Side-chain swaps in a minibinder designed against an MGMT family protein

The target was an MGMT family protein from a Kofleriaceae bacterium, and the sequence used may represent a single domain of it. The binder was a helical miniprotein of 78 residues.

Target sequence: MAKTAIAKRDQAPPPRVEVITVAEPGAPVGRRLIASPLAVERIIRAVPEGRVVTTSALCAALARDHRADYTCPSTTATFLDIVAEAAEEDRAAGRGPVAPYWRVVRDDGALLDTLPGGVTAQARALDREGVVVLRLGATPRVTEVDHFAWSPPPAARRPARQHRR

Starting binder sequence: MSELEGLTPEELIERYKDSDNPEYGMVLYLQNVVAEAASSFRKAVKESGEENEESEKIFEALLDAYRALSKVLFELEQ

The target site comprised a helical patch bearing Arg124, Asp127 and Arg128, a loop stretch from Gly130 to Leu136, and a further edge formed by Thr143, Glu144, His147 and Phe148. The binder met it mainly with helices 2 and 3. Below, residues numbered above 78 are the target's and all others are the binder's. All structures and outcomes were computed, and none was checked by experiment. Each step was made on, and compared with, the best design so far, called the reference.

In step 1, L12Y+A35F+E36D underperformed the starting design by a wide margin in silico. Binder Ala35 and Glu36 had rested against target Leu134, while Leu12 only grazed Leu136. The variant could not be placed reliably, so its contacts were unknown. A phenyl ring may have been too large for the space beside Leu134, although no swap was isolated.

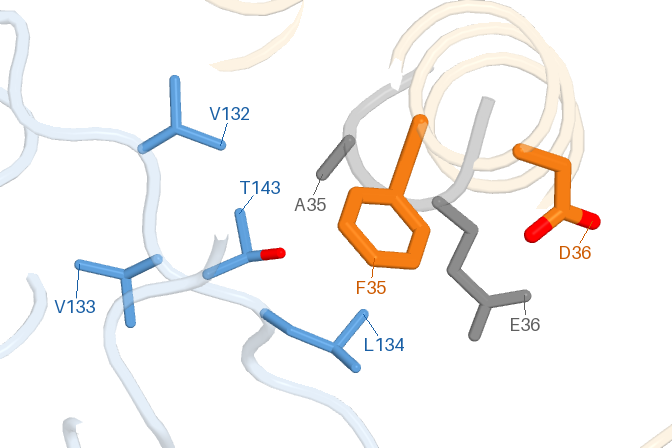
A35F+E36D with target Val132, Val133, Leu134 and Thr143; in the close-ups, old side chains are gray, new ones orange and target residues blue. These views use one predicted model apiece and draw its polar contacts as dashes; the text counts only contacts that most of the models share.

Step 2, Y29F+R67I, was predicted to impair binding. Binder Tyr29 had been marginal to the interface, whereas Arg67 lay against target Gly130 and hydrogen-bonded to its backbone. No dependable pose emerged. Isoleucine has no side-chain donor, making loss of that bond a plausible cause.

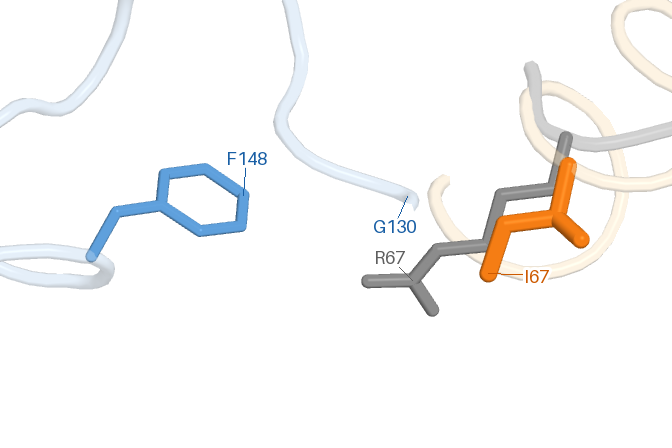
R67I with target Gly130 and Phe148.

With L12V+R42G+Y66V, step 3 was expected to give a weaker binder. Tyr66 had hydrogen-bonded to target Asp127 and the Val133 backbone while lying against Asp127 and Val132; valine kept only the Val132 contact. Glycine gave up the salt bridges from Arg42 to Glu144 and Asp146. The pose shifted, bringing Val12 against Leu136 and adding backbone hydrogen bonds to Gly137, but these gains apparently did not offset the losses.

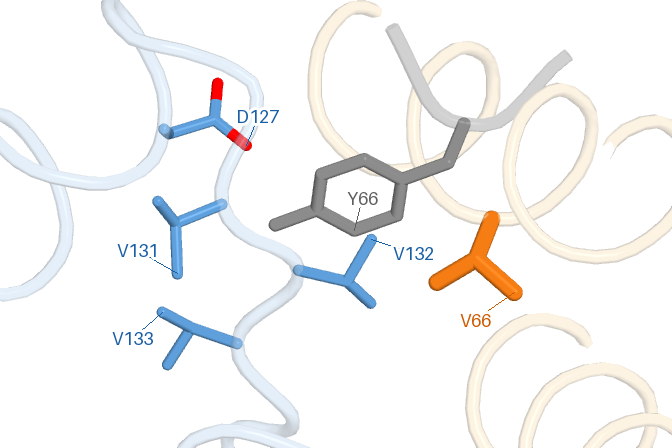
Y66V with target Asp127, Val131, Val132 and Val133.

Step 4 introduced E36M+Y66W+F74E and was predicted to bind far more weakly, with no trustworthy model of the complex. Tryptophan lacks the hydroxyl of Tyr66, and glutamate put a negative charge where Phe74 had covered target Asp127 and Arg128. Either could have been costly, as could replacing Glu36 beside Leu134.

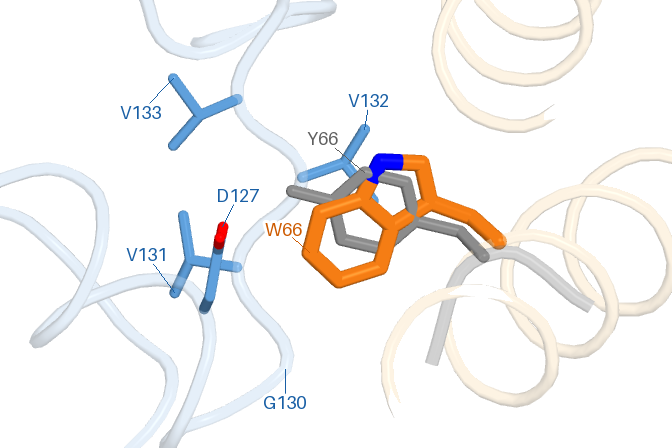
Y66W with target Asp127, Gly130, Val131, Val132 and Val133.

In step 5, N32F+L63K was expected to be a much weaker binder. Asn32 had contacted target Leu136, and Leu63 had nestled against His147 and Phe148. The variant's placement was uncertain. A charged lysine may have suited those rings poorly, or phenylalanine may have crowded the loop.

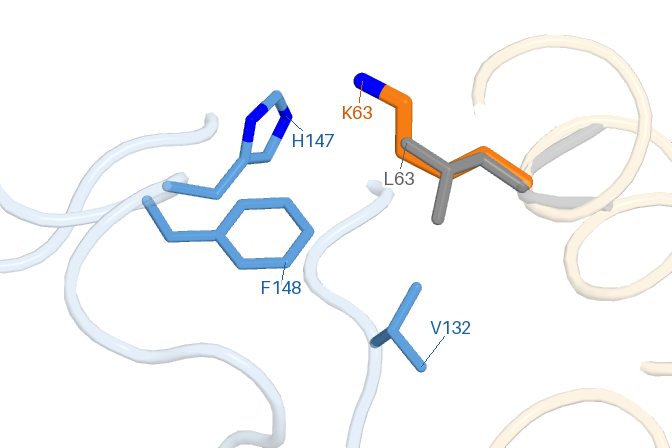
L63K with target Val132, His147 and Phe148.

F59Y+S70R+F74R, in step 6, was predicted to impair binding severely and left the pose unresolved. Phe59 had leaned on target His147, and Ser70 had just reached Asp127. Although Asp127 is acidic, Arg124 and Arg128 flank it, so the new arginines may have met repulsion as well as crowding. The effect of the hydroxyl added at position 59 could not be separated.

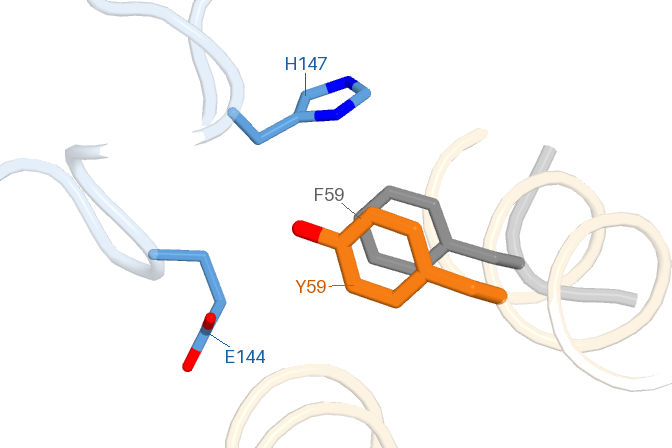
F59Y with target Glu144 and His147.

Step 7, Q31D+A35V+R42Q, strongly underperformed in silico, and no reliable complex was obtained. Gln31 had lain at the fringe of target Asp127 and Arg135, so aspartate risked repelling the former. Valine added bulk where Ala35 met Leu134, and glutamine could not reproduce the salt bridges of Arg42. The starting design remained the reference.

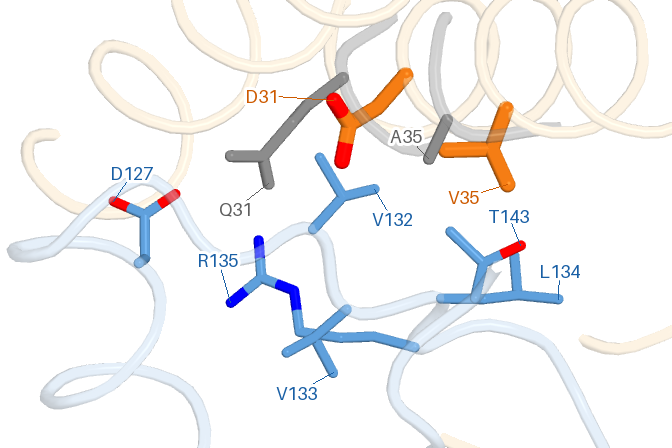
Q31D+A35V with target Asp127, Val132, Val133, Leu134, Arg135 and Thr143.

In step 8, Q31R+N32Q+E53P was predicted to bind more tightly and became the reference. Where Gln31 had made only glancing contact, Arg31 formed a salt bridge with target Asp127, despite the nearby positive charge of Arg135. Gln32 brushed Arg135 and Leu136, engaging the latter less than Asn32 had, and position 53 stayed off the interface. Elsewhere, Tyr66 gained a hydrogen bond to Arg135 and Leu63 reached Val132, while Ser39 lost its bond to Glu144. The new salt bridge was the likeliest contributor, consistent with the result for aspartate at position 31, but it was not tested alone.

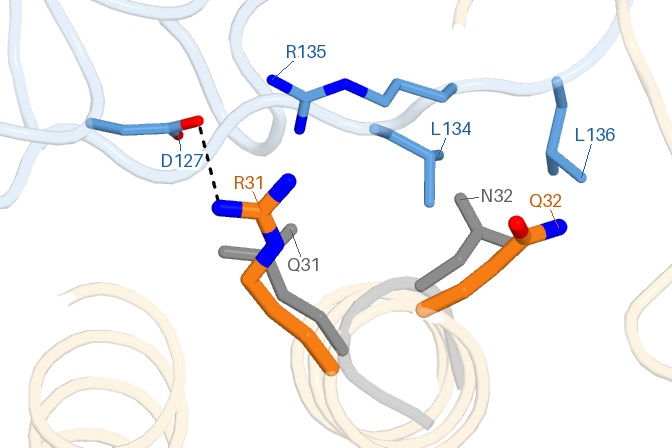
Q31R+N32Q with target Asp127, Leu134, Arg135 and Leu136.

Step 9, E36Q+S70T, left predicted binding essentially unchanged and was not kept. Gln36 sat more loosely against target Leu134 and Leu136 than Glu36 had, while threonine, with its extra methyl group, made fuller contact with Asp127 than serine. Phe74 also reached Arg124. Small gains and losses may have cancelled.

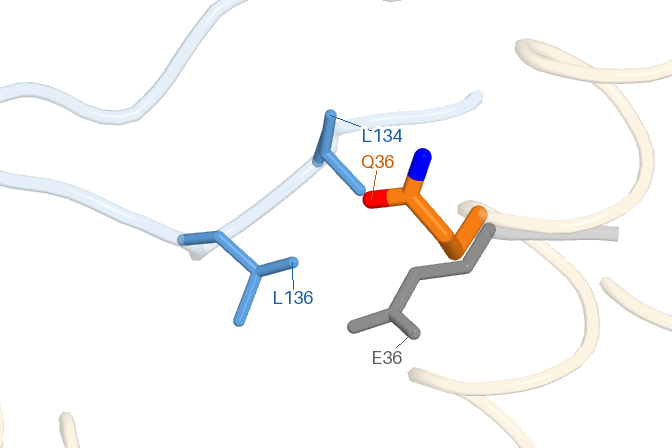
E36Q with target Leu134 and Leu136.

L7K+S39D, in step 10, performed on a par with the reference in silico and was set aside. Neither residue at position 7 engaged the target consistently. Asp39 retained the hydrogen bond from Ser39 to target Thr143, adding contact with Leu134 and a salt bridge to Arg141. It also approached the acidic Glu144, which may have offset those gains.

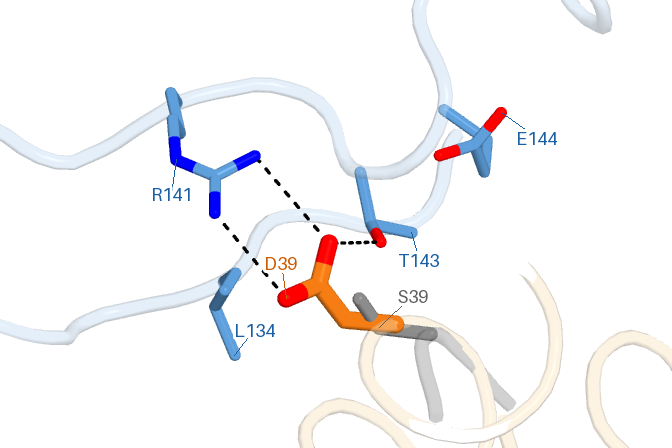
S39D with target Leu134, Arg141, Thr143 and Glu144.

Step 11, L4H+S70A, was predicted to improve binding, and both swaps were carried forward. Leu4 had touched target Arg135 and Pro140, whereas histidine made no lasting contact. Ala70 settled against Asp127, which serine had only skimmed. Ala35 engaged Leu134 and Phe74 engaged Arg124, although Leu63 left Phe148. Alanine is small and favors helices, so it may have helped seat helix 3, but a role for His4 could not be excluded.

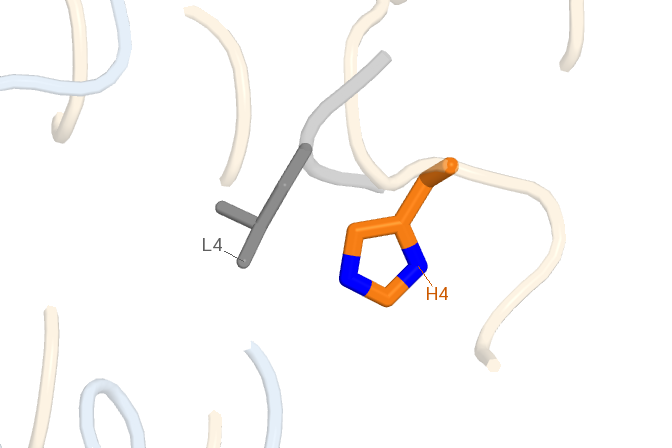
L4H, with the old binder laid onto the new pose and no target residue near enough to draw.

In step 12, L7K+S39D+A70T underperformed the reference in silico. Lys7 stayed clear of the target, Asp39 met target Leu134 more fully than Ser39 had but formed no salt bridge, and Thr70 touched Asp127 as alanine had. However, Tyr66 no longer lay against Asp127, nor Gln32 against Arg135, suggesting that the branched threonine disturbed the surrounding fit.

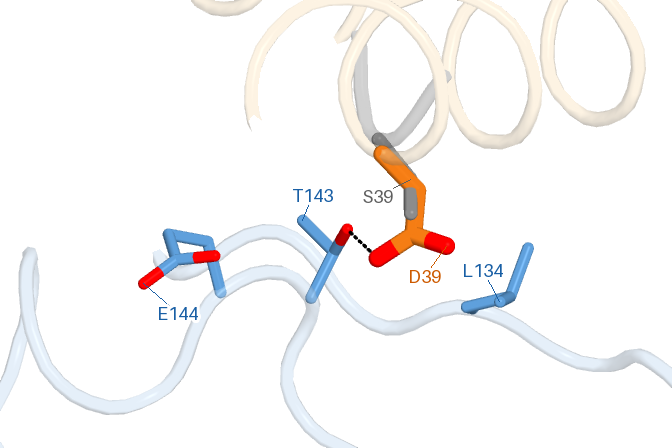
S39D with target Leu134, Thr143 and Glu144.

Step 13, S39D+S55T+A70T, was expected to be a weaker binder. Asp39 contacted target Leu134 and paired with Arg141, though close to Glu144, and position 55 remained outside the interface. Thr70 kept the Asp127 contact, but Tyr66 again stopped resting against that residue. Ala35 and Glu36 also withdrew from Leu134, and a new backbone hydrogen bond from Gly6 to Arg135 apparently did not compensate.

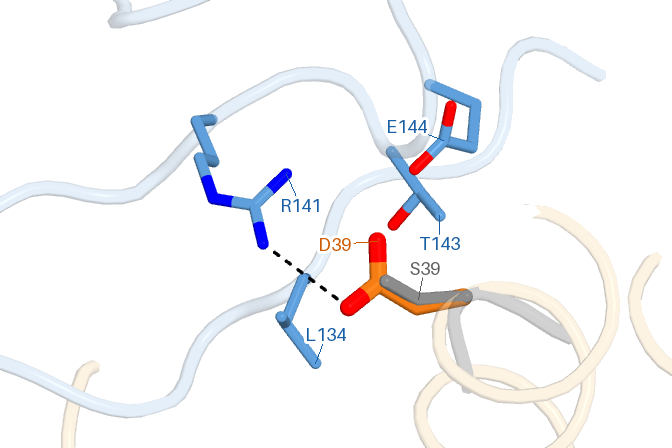
S39D with target Leu134, Arg141, Thr143 and Glu144.

For step 14, L7K+A70T was predicted to bind more weakly. Lys7 again made no consistent contact, and Thr70 still met target Asp127. Lys46 gained a salt bridge to Asp146, but Gln32 lost its hold on Arg135, including a hydrogen bond to the backbone, and Ala35 left Leu134. A70T was common to steps 12 to 14 and thus the probable liability. Since threonine had replaced serine without net effect in step 9, alanine appeared preferable to both.

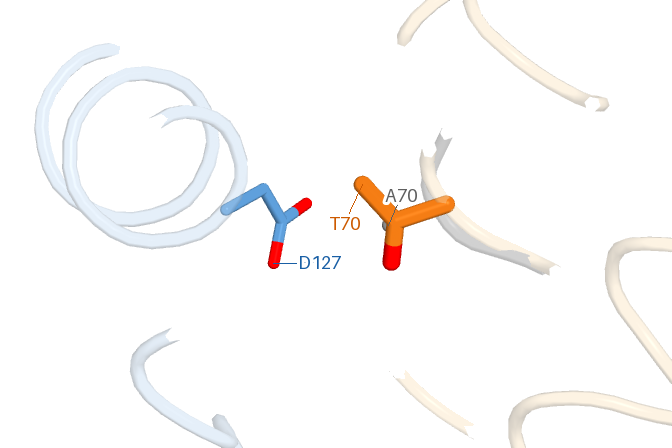
A70T with target Asp127.

Step 15, V34A+S39D+V72K, outperformed the reference in silico and replaced it. Asp39 lay against target Leu134 and Thr143, which Ser39 had only grazed, while still sitting near Glu144. Glu60 gained a hydrogen bond to His147, and Leu63 returned to Phe148. Positions 34 and 72 had no stable contact with the target before or after, so any effect of theirs was presumably indirect. Given the mixed outcomes with S39D, the contacts did not establish which swap was responsible.

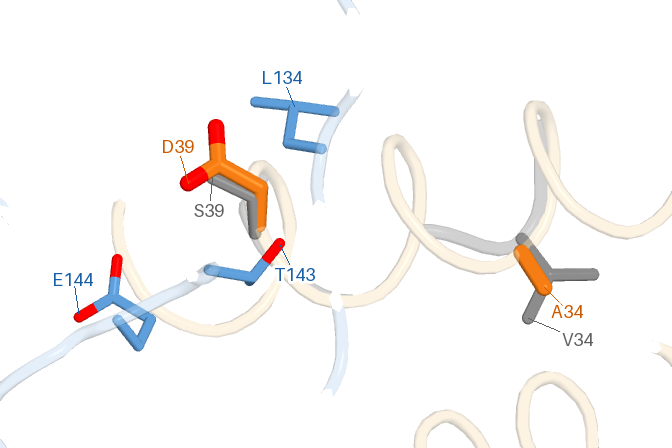
V34A+S39D with target Leu134, Thr143 and Glu144.

The step 15 design was the best overall, combining L4H+Q31R+N32Q+V34A+S39D+E53P+S70A+V72K. It was predicted to bind far more tightly than the starting design, and its interface was modelled with confidence.

Final binder sequence: MSEHEGLTPEELIERYKDSDNPEYGMVLYLRQVAAEAADSFRKAVKESGEENPESEKIFEALLDAYRALAKKLFELEQ

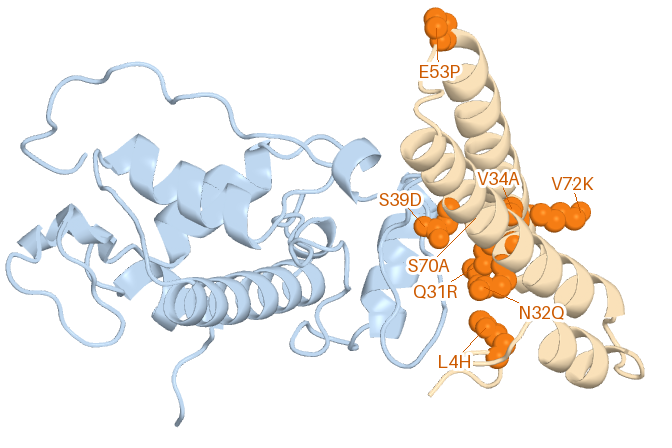
The whole final complex, with the target pale blue, the binder pale orange and side chains that differ from the start shown as orange spheres.

Taken together, the predictions favored a binder that surrounded target Asp127, with arginine at position 31 for a salt bridge, tyrosine at 66 for hydrogen bonds to Asp127, Arg135 and the Val133 backbone, and a small alanine at 70. Nonpolar side chains flanked this center: Phe74 against Arg124, Asp127 and Arg128, Leu63 against Val132, His147 and Phe148, Phe59 against Glu144 and His147, and a compact Ala35 against Leu134. Gln32 and Arg67 supplied hydrogen bonds to the loop backbone at Arg135 and Gly130. At the rim, Arg42 and Lys46 complemented the acidic Glu144, Glu77 paired with Arg124, and Glu5 paired with Arg135, while aspartate at 39 was tolerated without being reliably helpful.

The predictions disfavored designs with charge at position 63 or 74, an acid at 31, bulk at 35, threonine or arginine in place of a small residue at 70, or loss of Arg42, Tyr66 or Arg67. Because swaps were always made in groups, these preferences remained inferences rather than isolated effects.